The target was an exo-alpha-sialidase from Actinomycetota, possibly a single domain of it, and the binder was an antibody Fv.

Target: MVPEPPVLSLPRLVAAASSGSTVVAVLALRPPLAVSHDAGLTWRESGRGLPAGRAVAIADDDPDTILYAARNRLYLSRDGGRFWQAVAVELPEIEAVALIG

Starting design: VH: EVQLQESGPSLVKPSQTLSLTCSVTGDSVTSNLWSWIRKFPGNKLEYMGYITSRGYTYYHPSLKSRISITRDTSKNQYYLQLNSVTTEDTATYYCASSIGEVWGAGTTVTVSS VL: DIVLTQSPATLSVTPGDSVSLSCRASQSVDMLLHWYQQKSHESPRLLIKYADSLESGIPSRFSGSGSGTDFTLSINSVETEDFGMYFCQQSFLLPPTFGGGTKLEIK

Numbering is sequential along each chain, with no antibody scheme applied. The target site comprised strand residues R73 and Y75 and several loop segments, including G47 to P51, the acidic D61, D62 and D64, and much of R78 to A88. All structures and effects were computed, not measured.

## Design 1

Heavy N to H at position 32, light D to T at 52 and light F to L at 92 gave a predicted loss. Heavy H32 met target R82, and light L92 traded target R73 for Y75. Light T52 gave up a salt bridge to target R30, while heavy L33 and S98 lost contacts with target R78 and D79, respectively.

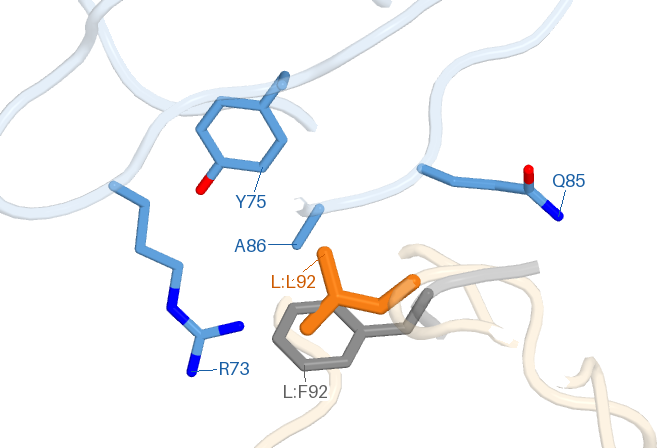
Light F to L at 92 near target R73, Y75 and A86, with the old side chain gray, the new orange and the target blue. In every panel, a dashed line is a polar contact in that particular model; the description keeps to bonds found in a majority of the models.

## Design 2

Light L to N at position 32 and S to W at 91 were predicted to weaken binding greatly. No reliable pose emerged. Light L32 had rested against target L50 and Q85, and S91 had hydrogen-bonded to the target W84 backbone, so lost hydrophobic contact or crowding were plausible causes.

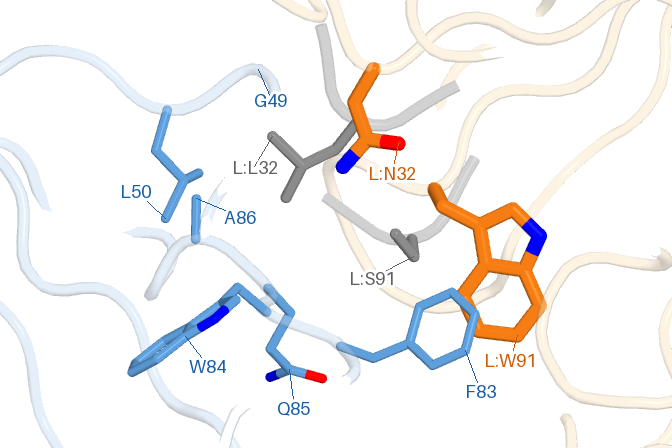
Light L to N at 32 and S to W at 91 near target L50, W84 and Q85.

## Design 3

Heavy S to R at position 98 with light D to T at 30 produced a large predicted loss. The complex could not be modelled confidently. The original residues had hydrogen-bonded to target D79 and Y75, respectively, and either bond may have mattered.

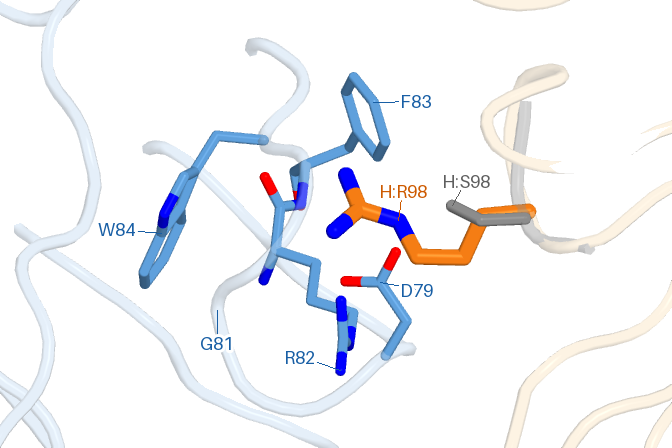
Heavy S to R at 98, overlaid on the earlier pose near target D79 and F83.

## Design 4

Heavy Y to L at position 56 and light D to L at 52 left predicted binding essentially unchanged. Heavy 56 only grazed the target before and after. The salt bridge to target R30 disappeared again, suggesting that it was dispensable.

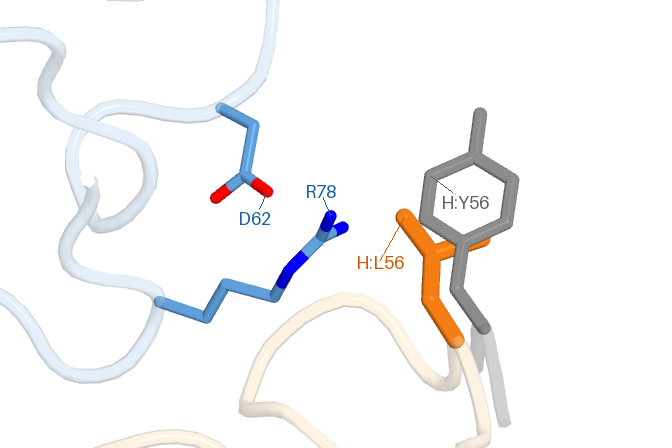
Heavy Y to L at 56 near target D62 and R78.

## Design 5

For heavy E to Q at position 101 and light F to Y at 92, the predicted effect was neutral. Heavy 101 lost only marginal contacts. Light Y92 hydrogen-bonded to target R73 in place of packing against it, and kept the backbone bond to target A86. The starting sequence remained the working design.

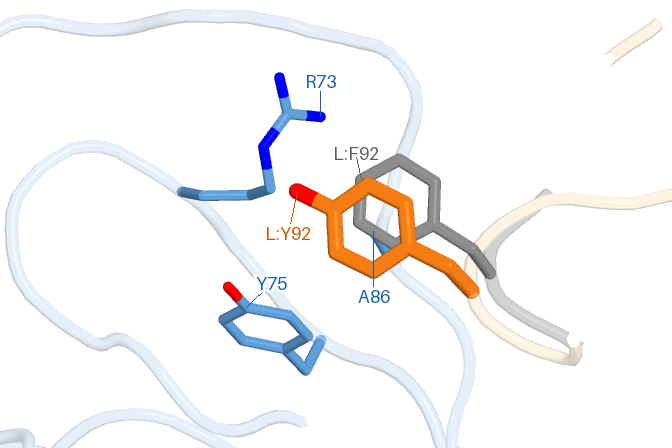
Light F to Y at 92 near target R73 and A86.

## Design 6

Heavy N to G at position 32 with light S to T at 91 was expected to give a stronger binder. Heavy G32 formed a backbone hydrogen bond to target D64. Light T91 kept the bond to target W84 and added packing against F83, presumably through its extra methyl group. Although heavy R54 lost its bond to target D61, this became the working design.

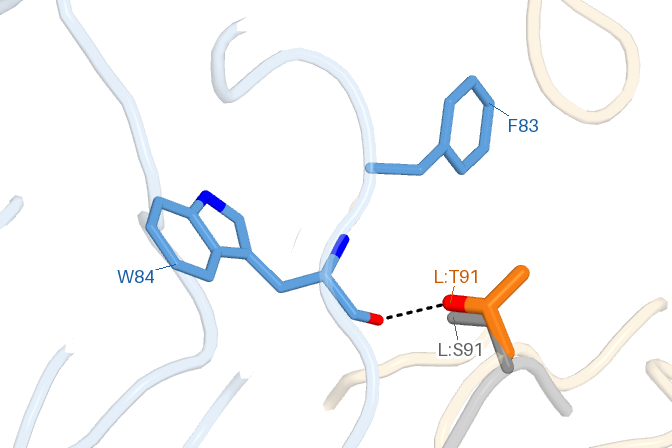
Light S to T at 91 near target F83 and W84.

## Design 7

Heavy R to L at position 54 and light D to N at 30 were expected to reduce affinity sharply. No dependable pose was found. Heavy R54 had lain against the acidic target D62, and light D30 had bonded to target Y75, so either lost charge could have contributed.

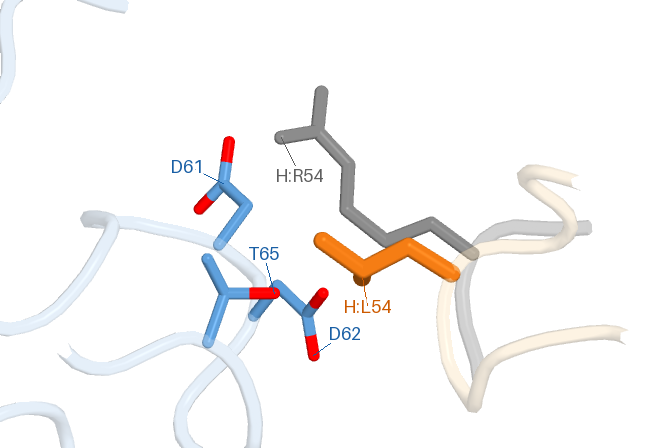
Heavy R to L at 54, overlaid on the earlier pose near target D61 and D62.

## Design 8

With heavy S to I at position 98 and light Y to M at 50, the predicted effect was strongly negative. The binder could not be placed reliably. Both replacements removed hydroxyl groups from residues that had hydrogen-bonded to the target, at D79 and the R82 backbone, respectively.

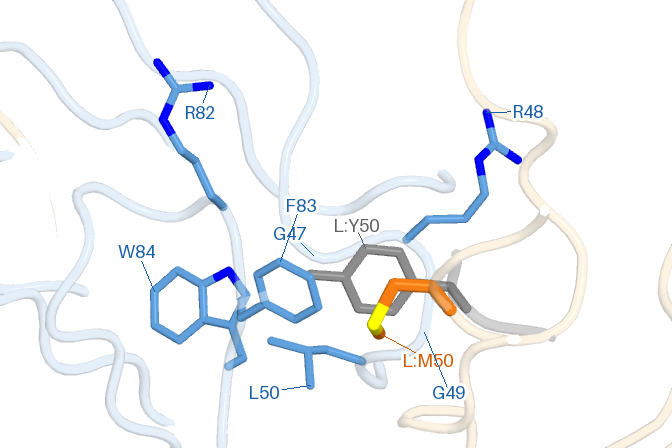
Light Y to M at 50, overlaid on the earlier pose near target R48, G49 and R82.

## Design 9

Light F to W at position 92 and L to S at 94 were predicted to weaken binding. Light W92 added packing against target R73, and S94 exchanged packing on target Q85 for a hydrogen bond. However, light D30 lost its bond to target Y75, perhaps disturbed by the larger ring.

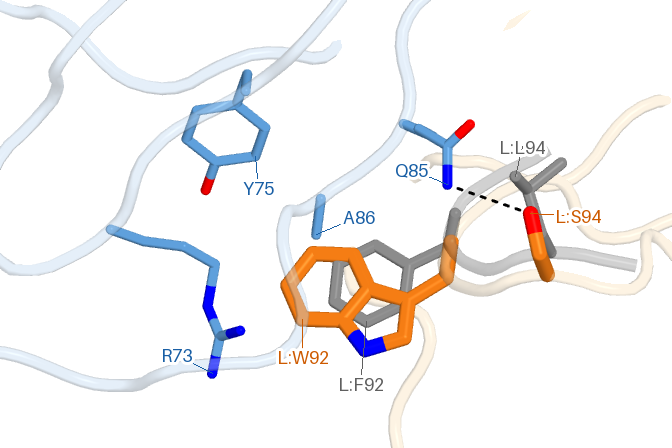
Light F to W at 92 and L to S at 94 near target R73, Y75 and Q85.

## Design 10

Heavy G to T at position 32 with light Y to L at 50 was expected to give a much weaker binder. No credible pose remained. Threonine may have hindered the backbone approach to target D64, while leucine, like methionine, offered no polar group to the target backbone.

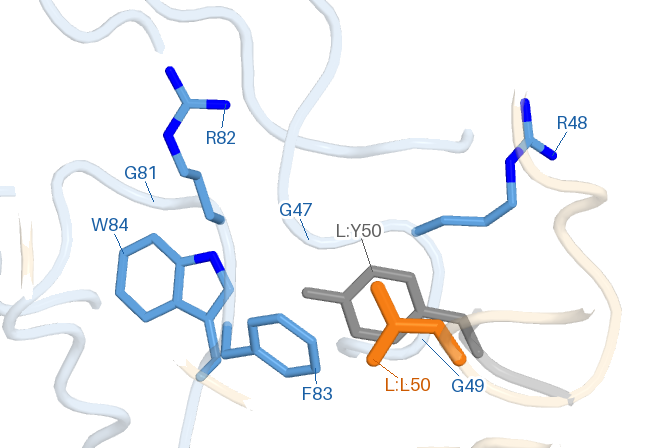
Light Y to L at 50, overlaid on the earlier pose near target R48, G49 and R82.

## Design 11

Heavy Y to I at position 56 and G to L at 100 made no appreciable predicted difference. Neither position engaged the target firmly. A new salt bridge from heavy R54 to target D62 may have offset contacts lost by heavy G32, L33 and S53. The working design was retained.

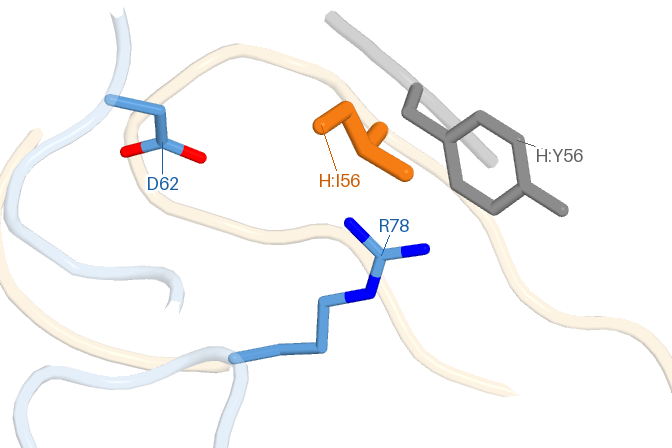
Heavy Y to I at 56 near target D62 and R78.

## Design 12

Heavy I to Y at position 99 and light D to E at 30 were expected to enhance affinity. Heavy Y99 preserved the packing against target F83. Light E30 kept the bond to target Y75, packed against it and formed a salt bridge with target R73, probably owing to its longer reach. Both were carried into the working design.

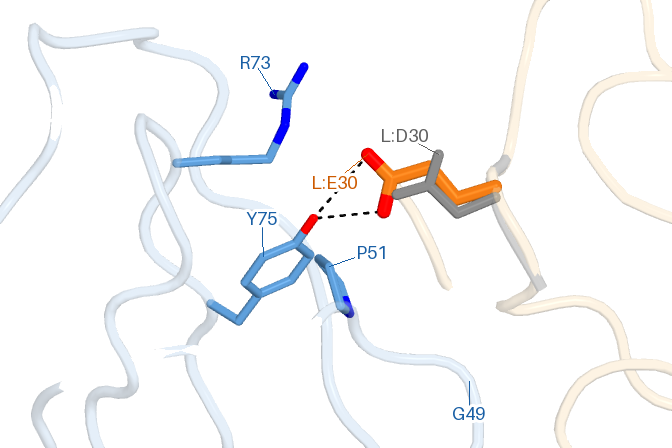
Light D to E at 30 near target R73 and Y75.

## Design 13

Light L to F at position 32 and L to Q at 93 brought a large predicted loss. Light F32 additionally reached target Y75, while light E30 stopped packing there, and Q93 lost contact with target A86 and A88. Uncovering these alanines may have been costly, and new hydrogen bonds elsewhere did not compensate.

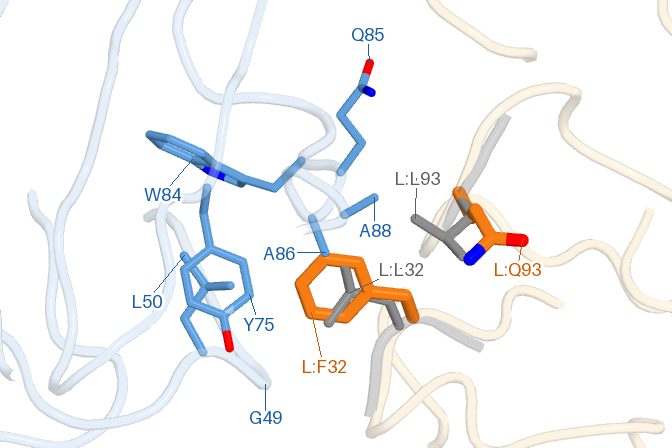
Light L to F at 32 and L to Q at 93 near target Y75, A86 and A88.

## Design 14

Heavy L to Y at position 33 and light H to M at 34 were predicted to weaken binding severely. The pose became uncertain. Heavy L33 had fitted against target R78 and D79, and light H34 against target F83, where differently shaped side chains may not have fitted.

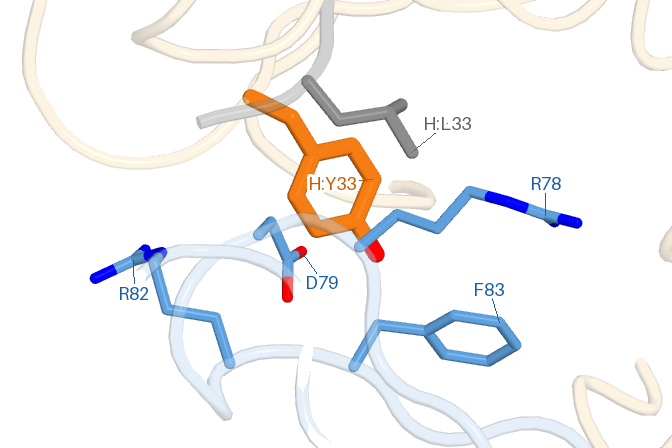
Heavy L to Y at 33 near target R78 and D79.

## Design 15

Heavy Y to W at position 50, light Y to E at 50 and light L to N at 94 gave a predicted gain. Heavy W50 stayed against target R78. Light E50 hydrogen-bonded to the target backbone at R48 and G49 instead of R82, plausibly using its carboxylate to accept bonds from backbone amides. Light N94 and heavy Y99 both bonded to target Q85, and light D52 gained a salt bridge to target R48. All three were kept, though their contributions could not be separated.

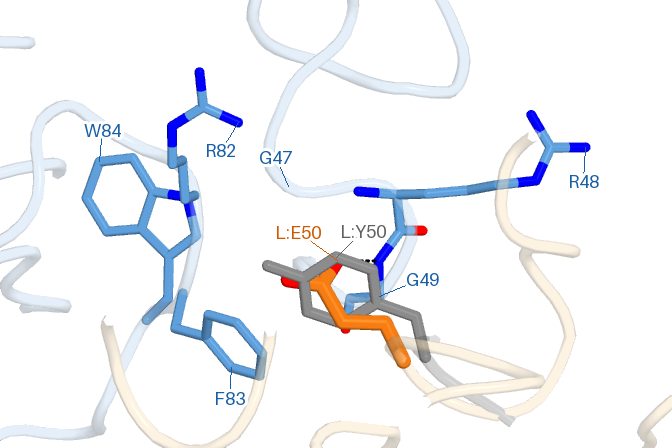
Light Y to E at 50 near target R48, G49 and R82.

## What the predictions favored

Design 15, which included the replacements from designs 6 and 12, was the best overall and was expected to be a much stronger binder than the start.

Final design: VH: EVQLQESGPSLVKPSQTLSLTCSVTGDSVTSGLWSWIRKFPGNKLEYMGWITSRGYTYYHPSLKSRISITRDTSKNQYYLQLNSVTTEDTATYYCASSYGEVWGAGTTVTVSS VL: DIVLTQSPATLSVTPGDSVSLSCRASQSVEMLLHWYQQKSHESPRLLIKEADSLESGIPSRFSGSGSGTDFTLSINSVETEDFGMYFCQQTFLNPPTFGGGTKLEIK

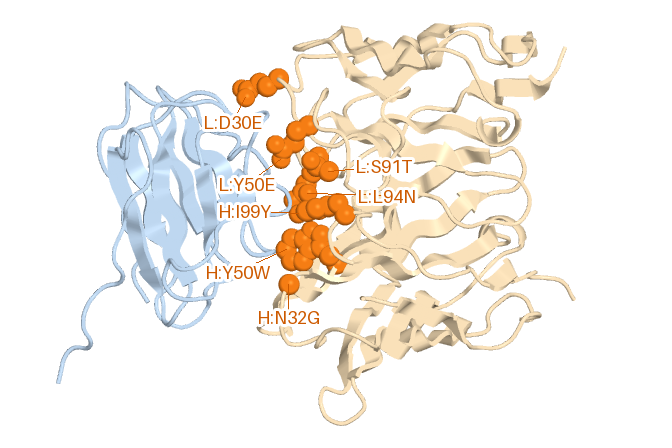
The final complex, with the target pale blue, the binder pale orange and side chains differing from the start as orange spheres.

Because replacements were always combined, these preferences were inferences. The predictions favored surrounding target F83 with heavy S98 and Y99 and light H34 and T91, with small hydroxyl side chains at heavy 98 and light 91 bonding to target D79 and the W84 backbone. They also favored glutamate at light 30 for target R73 and Y75, and a hydrogen-bonding side chain at light 50. Heavy G32, S53 and R54 suited the target's acidic loop, while leucines at heavy 33 and light 32 and 93 supplied packing. Heavy 56 and light 52 appeared tolerant.

The changes to avoid were those accompanying large predicted losses: greater bulk at heavy 33 or 98 or light 91, an uncharged residue at light 30 or heavy 54, a nonpolar one at light 50, and replacement of light L32, H34 or L93.